Client: Which surface of the target does this minibinder cover? The target is the bacterial acyl-CoA thioester hydrolase YbgC: MDQSYDSGRNGTLDYVDTPIRVRYADTDTMHVVYYGTYPVYFEVGRAEYMRTKGFTYREFESSGYHLVVVSMEAKYHGSAAYDDLLTVRTRISELKSRGLTFHYEIYRDGSLIVEGKTKHICTNSDKKTVVMPSPLLDLLRDVCSQ

The starting binder is: GDDDEESSDPNSEYVLTIVQLIDGDLPVPIYPNVLDVTVKVEQEYVDGDLTVTITVEYEGKTWKRIAKLEDFEPLADGPYVYKAKFYLDQASNN

Computed backbone of the complex, before any changes:
């Protein structure tokens, strides 16, 4: 926040859209998506975001590092139902040397229904907070400086 | 809004389970009947102890619940869960 890096590309160029078809497993007995399901959609979105930038969580974790979620926020503006096709729009809203924040917008038929954020910190195999290793940090700084 | 005891408007009532999966011990299908609610969950270790902070914001009012590991219920053969209910028409729910 106080040292946040605003991408300057909010709503313009540096986001990744990920389609998600709502399944029965995502919904309650009234066929409406549980609020608790949306963080799973966030995860799909950030995984695809990073893959599009040439990075996978699997490869990163094989090096002994993790990006651990320490905070999640969701604003629920509308609902979705079984078989709706949603778009999860993902971008980085803050970058620090030891962590980052993703921002999410979920659209149904062009209408924003959920907005969210997840805050992450980088940890090593001893679960200590560390500076992100150079390949990742350099990649993210380059993405956020555009 | 610290002592804001708004009306018992049904549209402001909200029951939320935020932190862990709820098993079948309680039929707690928590479905918000209120739009434009913000939910935030944070976790932190303080002196080796887990602290989970749950914050709900609605119509400019804020409710907060702080849970420690001892506040979580063990499931018979599953994870620990913590259930939180927030009644948005009340200023001092917990």
């Amino acid at each position: 926040m106080d040292q946040s890096y605003d991408s300057g590309r909010n709503g313009t160029l540096d986001y990744v859209d990920t389609p998600i078809r709502v399944r029965y497993a995502d919904t309650d007995t009234m066929h409406v998506v549980y609020y608790g399901t949306y963080p799973v959609y966030f995860e799909v979105g950030r995984a695809e975001y990073m893959r599009t930038k040439g990075f996978t969580y699997r490869e990163f974790e094989s090096s002994g590092y993790h990006l651990v979620v320490v905070s999640m926020e969701a604003k629920y503006h509308g609902s979705a139902a079984y078989d709706d096709l949603l778009t999860v729009r993902t971008r980085i809203s803050e970058l620090k040397s030891r962590g980052l924040t993703f921002h999410y917008e979920i659209y149904r038929d062009g209408s924003l229904i959920v907005e969210g954020k997840t805050k992450h910190i980088c940890t090593n195999s001893d679960k200590k907070t560390v500076v992100m290793p150079s390949p990742l940090l350099d990649l993210l700084r380059d993405v956020c400086s555009q | 809004g610290d002592d804001d005891e708004e009306s018992s408007d049904p549209n402001s009532e909200y029951v939320l389970t935020i932190v862990q999966l709820i098993d079948g011990d309680l039929p707690v299908p928590i479905y918000p009947n209120v739009l434009d609610v913000t939910v935030k969950v944070e976790q932190e270790y303080v002196d080796g102890d887990l602290t989970v902070t749950i914050t709900v914001e609605y119509e400019g009012k804020t409710w907060k619940r702080i849970a420690k590991l001892e506040d979580f219920e063990p499931l018979a053969d599953g994870p620990y869960v913590y259930k939180a209910k927030f009644y948005l028409d009340q200023a001092s729910n917990n």

Consultant: Mainly the target strand from Val69 to Tyr76, plus His77 just beyond it. The binder's third strand pairs with it through backbone hydrogen bonds. Every structure and outcome here is a model's prediction, with no measurement behind it.

Client: The first round tries D36S and K40F on that strand. Binder Asp36 hydrogen-bonds to target His77 and the Tyr76 backbone, while binder Lys40 rests against target Glu73.

Consultant: Predicted affinity is lower, and the binder has no reliable placement, so the start remains our reference. Losing a favorable charge beside Glu73 may contribute.

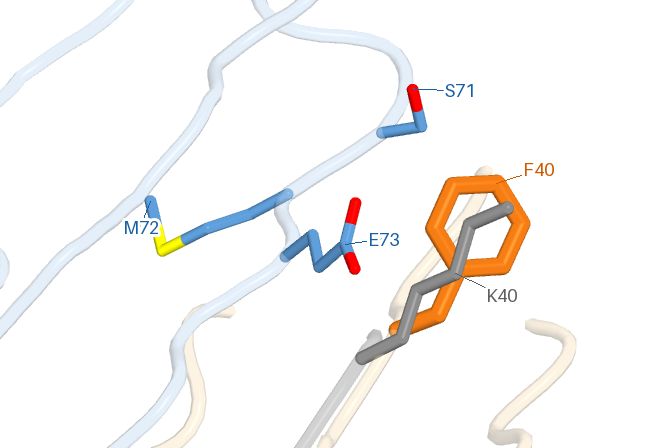
K40F near target Ser71, Met72 and Glu73, with the old side chain gray, the new one orange and target residues blue. These views use one predicted model apiece and draw its polar contacts as dashes; a bond that most other predictions lack is treated as absent in the text.

Client: What about Y31M, D36Q and V37W? Binder Tyr31 touches target Asp28, and binder Val37, like Asp36, bonds to the backbone of target Tyr76.

Consultant: These lower predicted affinity and leave the docking uncertain. Tryptophan might crowd the paired strands, but its effect isn't isolated.

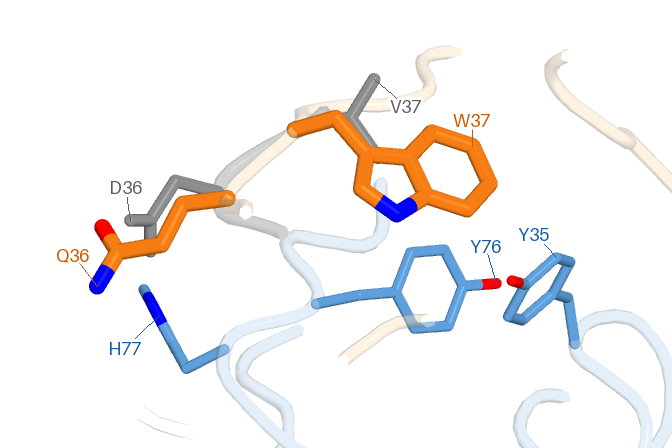
V37W and D36Q beside target Tyr35, Tyr76 and His77.

Client: Next come D36T, T38S, V41N and E42S. Besides Asp36's bonds, these involve binder Thr38 against target Glu73 and Lys75, Val41 against and backbone-bonded to target Met72, and Glu42 against target Ser71.

Consultant: Predicted affinity is far lower, with no dependable pose. Serine and asparagine favor strands less than threonine and valine do, so the pairing edge may loosen.

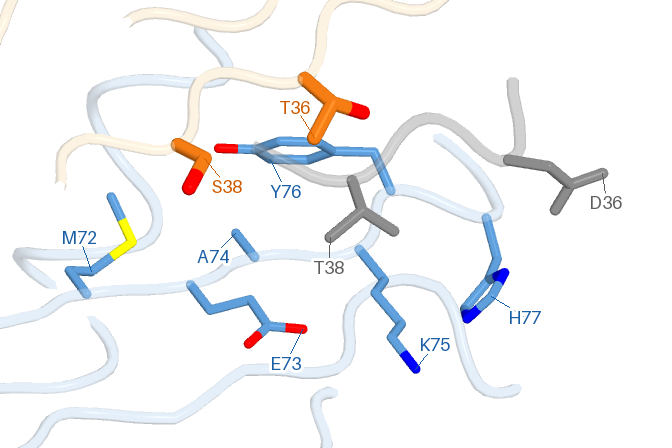
D36T and T38S, laid onto the reference pose, along target Met72 to His77.

Client: And L35G, E42D and Q43H? Binder Leu35 touches target His77, Glu42 meets target Ser71, and Gln43 hydrogen-bonds to the backbone of target Val69 and Val70.

Consultant: Predicted affinity falls, and no clear placement emerges. Glycine removes a packing side chain, and histidine may not reproduce glutamine's bond to Val69.

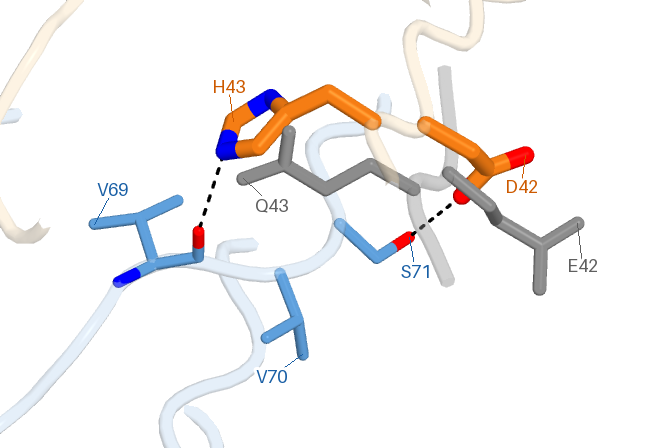
Q43H and E42D near target Val69, Val70 and Ser71.

Client: Now S8K, D25S, P32L and D36G. Binder Ser8 and Asp25 have no lasting contact, Pro32 grazes target Tyr35, and Asp36 has its bonds to target Tyr76 and His77.

Consultant: Predicted affinity is higher, making this the reference. The binder repositions, with Leu32 against target Tyr35 and Tyr76 and Leu35 also reaching Tyr76. Ser25 brushes target Val69, and Lys8 makes no steady contact. Gly36 keeps only the backbone bond, so the His77 bond appears dispensable. Leucine covering the aromatic rings is a plausible reason, though the mutations share the credit.

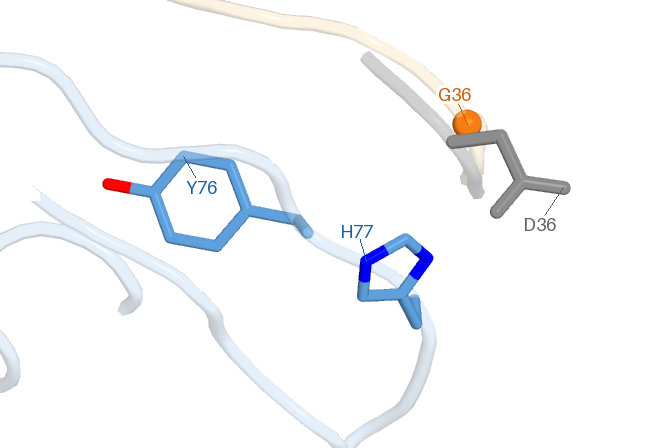
D36G beside target Tyr76 and His77.

Client: Then I30V and Q90N? Binder Ile30 touches target Tyr76 and bonds to the backbone of target Gly36. Binder Gln90 is off the interface.

Consultant: Again predicted affinity is higher, and both carry forward. The shorter Val30 keeps the backbone bond but loses Tyr76, and Asn90 stays off the interface. The contacts don't explain the gain.

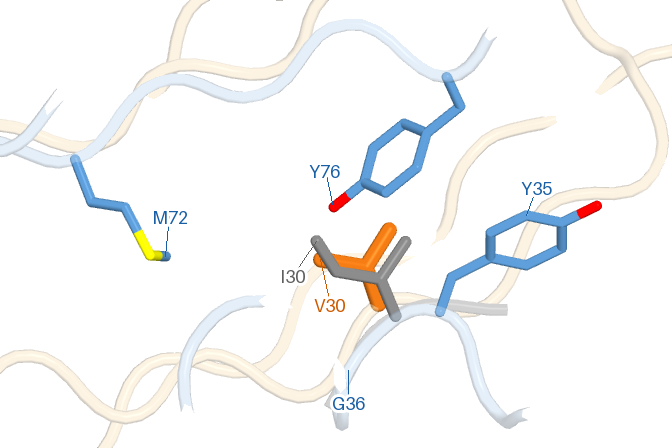
I30V among target Tyr35, Gly36, Met72 and Tyr76.

Client: What of D9N, T17V and N93T? None of those binder residues holds a contact with the target.

Consultant: They raise predicted affinity and join the reference, still without contacts of their own. Elsewhere, binder Leu26 and Pro29 gain target Met72, and Val28 moves from Met72 to target Pro39. Binder Val30 loses its backbone bond and Leu35 leaves target Tyr35. The effect seems indirect, perhaps through valine steadying the binder's first strand.

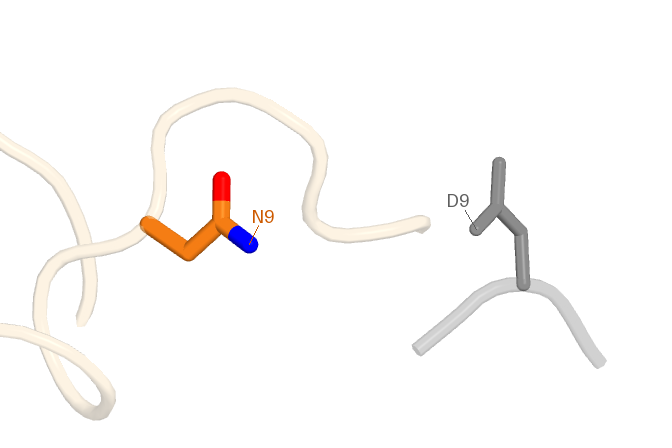
D9N, with the old binder laid onto the new pose and no target residue close enough to draw.

Client: The next round has K8M in the binder's first helix and Q20L in its first strand. Neither old residue steadily touches the target.

Consultant: Predicted affinity is much lower, and the binder's placement becomes unreliable. No direct contact accounts for it, though swapping polar side chains for hydrophobic ones might disturb the fold.

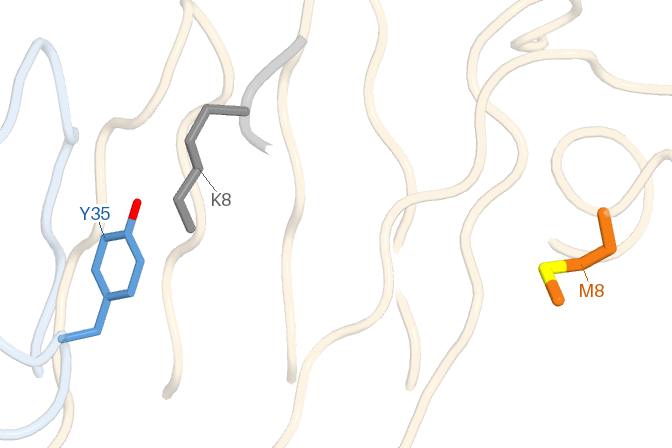
K8M, laid onto the reference pose, near target Tyr35.

Client: How about S25D, L32P and T51K? Binder Leu32 lies against target Tyr35 and Tyr76, while Ser25 and Thr51 currently have no stable contact.

Consultant: The result is far lower predicted affinity. None of the new residues engages the target. Binder Leu26 also loses target Val70, Pro29 loses Met72, and Leu35 loses Tyr76. This suggests Leu32 is an anchor, although it doesn't change alone.

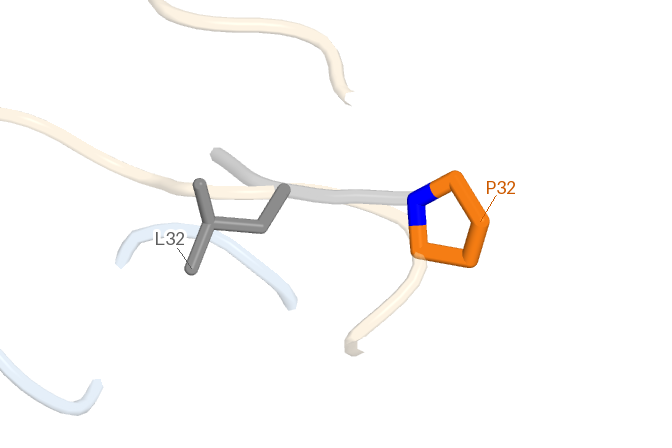
L32P, with the old binder laid onto the new pose and no target residue near enough to draw.

Client: And K8L, L32V and E42R? Binder Lys8 is free, Leu32 covers the same target tyrosines, and Glu42 skims target Val70 and Ser71.

Consultant: Predicted affinity drops sharply and the binder sits differently. Val32 still meets both tyrosines, Leu8 grazes target Tyr35, and Arg42 rests on Ser71. Valine's shorter reach may force the move, but the contacts alone don't explain the loss.

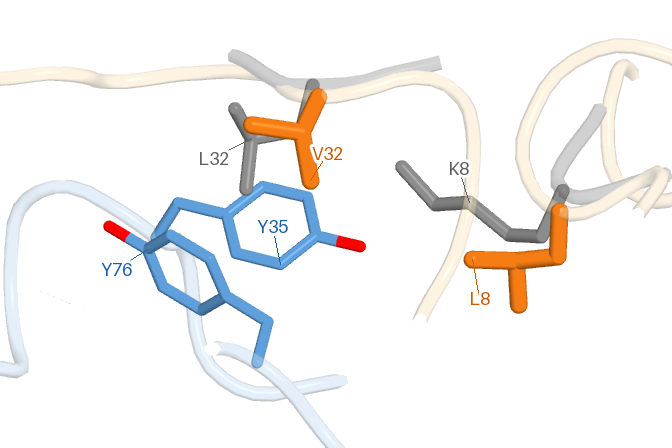
L32V and K8L near target Tyr35 and Tyr76.

Client: Next are D4K, P29W and Y31N. Binder Asp4 makes no contact, Pro29 sits against target Met72, and Tyr31 brushes target Tyr35.

Consultant: Here predicted affinity is lower. Trp29 turns to target Tyr34 and Gly36, while Lys4 and Asn31 hold no contact. Binder Val28 gains target Met72, and Val30 gains Tyr76 and a backbone bond to Gly36, but Leu26 loses Val69, Val70 and Met72. Proline may keep the preceding loop seated.

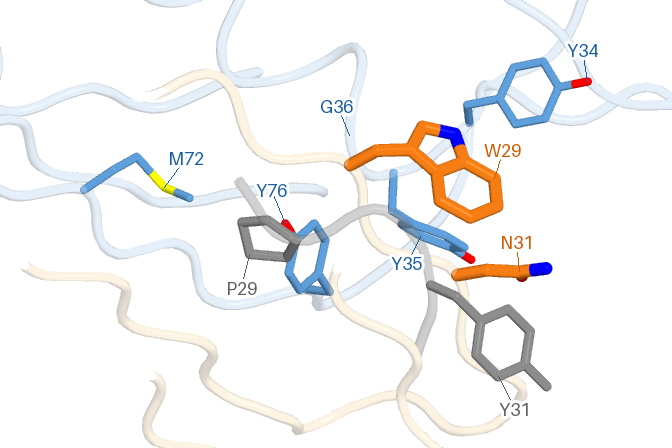
P29W and Y31N among target Tyr34, Tyr35, Gly36, Met72 and Tyr76.

Client: What about P29I, V30Q, K40Y and V41T? Binder Pro29 touches target Met72, Val30 grazes target Tyr35 and Gly36, Lys40 meets Glu73, and Val41 bonds to the Met72 backbone.

Consultant: Predicted affinity is far lower. Ile29 bonds to the backbone of target Gly36, Gln30 skims Tyr35, Tyr40 spreads across Ser71 to Glu73, and Thr41 keeps its bond. But binder Leu26 loses target Val70 and Val28 loses Pro39, so the new contacts apparently cannot replace that hydrophobic packing.

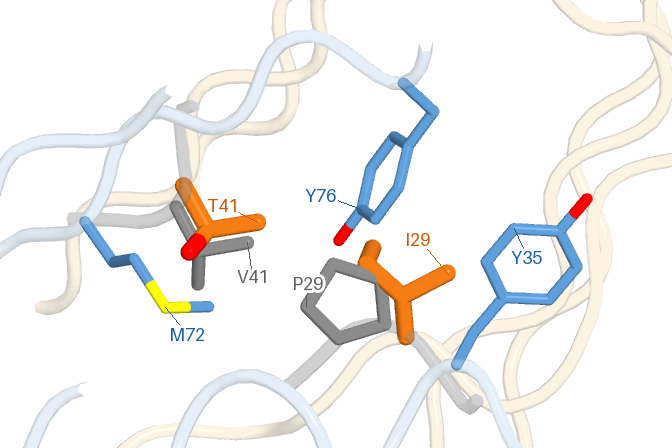
P29I and V41T near target Tyr35, Met72 and Tyr76.

Client: Then V30E and L35E? Binder Val30 lightly touches target Tyr35 and Gly36, and binder Leu35 lies along target Tyr76, His77 and Gly78.

Consultant: There is a large fall in predicted affinity. Glu30 has no lasting contact and Glu35 keeps only His77. Binder Gln43 gains packing against target Val70, but Leu26 loses Val70, Ser71 and Met72. Charged groups probably suit this aromatic patch poorly, being costly to strip of water.

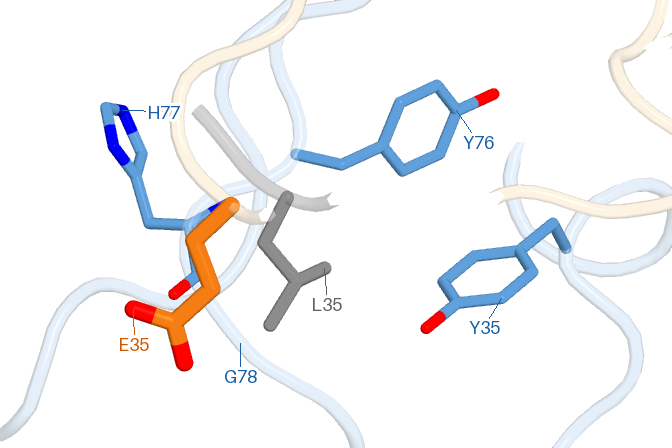
L35E beside target Tyr35, Tyr76, His77 and Gly78.

Client: Now P29Q, V30I, L35V and V37F. In the reference, binder Pro29 meets target Met72, Val30 brushes Tyr35 and Gly36, Leu35 spans Tyr76 to Gly78, and Val37 bonds to the Tyr76 backbone.

Consultant: Predicted affinity comes out much lower. Ile30 and Phe37 both reach the target's Tyr35 and Tyr76, and the backbone bond survives. However, Gln29 only skims target Gly36, and Val35 retains just His77. Binder Leu26 loses target Val70 and Met72, while Val28 trades Pro39 for Met72. Extra bulk by the tyrosines may displace neighboring contacts.

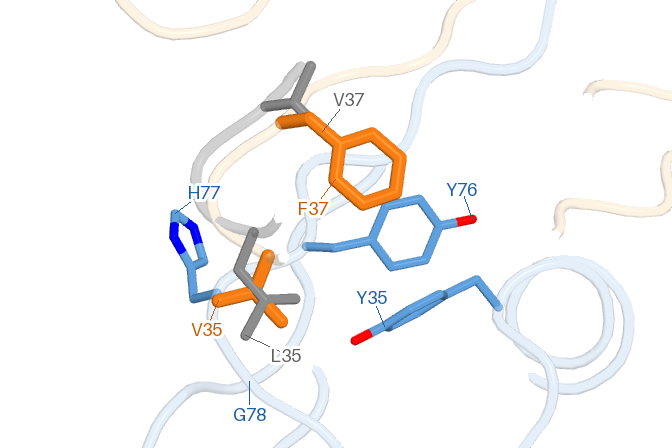
L35V and V37F near target Tyr35, Tyr76, His77 and Gly78.

Client: And K8Y, Q20L, Y31L and V37M? Binder Lys8 and Gln20 have no firm contact, Tyr31 grazes target Tyr35, and Val37 pairs with target Tyr76.

Consultant: These give far lower predicted affinity and no trustworthy pose. The cause is unresolved, though each hydrophobic replacement of Lys8 accompanies a large loss.

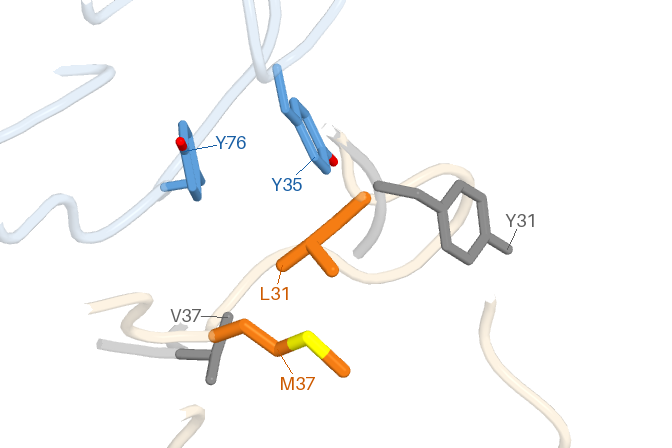
V37M and Y31L beside target Tyr35 and Tyr76.

Client: What about Q20Y and A76G? Binder Gln20 and the binder's loop residue Ala76 both lack steady contacts.

Consultant: Predicted affinity is lower. Neither new residue engages the target, so any effect is probably within the binder.

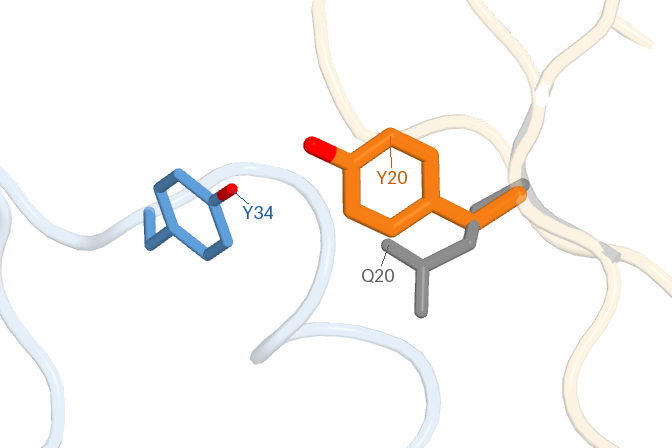
Q20Y near target Tyr34.

Client: Which design comes out best overall?

Consultant: The reference from round seven, carrying S8K, D9N, T17V, D25S, I30V, P32L, D36G, Q90N and N93T. Its predicted affinity is far higher than the start's, and its interface is modelled with confidence. Its sequence is: GDDDEESKNPNSEYVLVIVQLIDGSLPVPVYLNVLGVTVKVEQEYVDGDLTVTITVEYEGKTWKRIAKLEDFEPLADGPYVYKAKFYLDNASTN

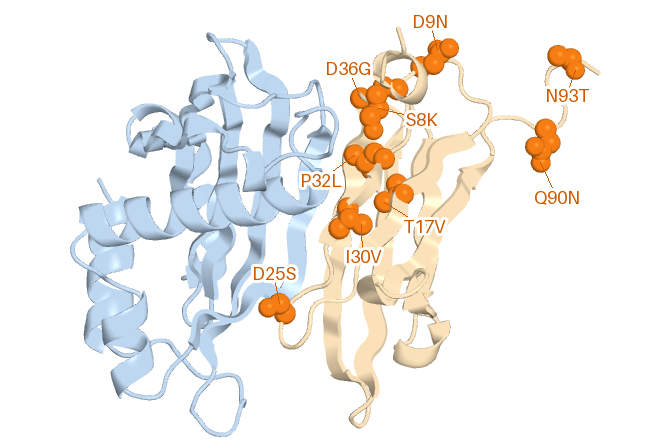
The final complex, with the target pale blue, the binder pale orange and side chains that differ from the start as orange spheres.

Client: So what does this target want from a binder?

Consultant: The predictions favor a paired strand with hydrophobic packing beside it. Binder Gly36 and Val37 bond to the backbone of target Tyr76, Val39 to Ala74, Val41 to Met72, and Gln43 to Val69 and Val70. Valines suit that strand, with polar Thr38 and Lys40 facing target Glu73.

For packing, they favor binder Leu32 on target Tyr35 and Tyr76, and Leu35 along Tyr76 to Gly78. Binder Leu26 covers target Val69 to Met72, supported by compact Val28 on Pro39 and rigid Pro29 on Met72.

They disfavor shortening Leu32 or Leu35, replacing Pro29, adding charge at binder positions 30 and 35, enlarging Val37, and putting hydrophobic residues at 8 or 20. Since mutations always come in groups, each of these preferences is an inference.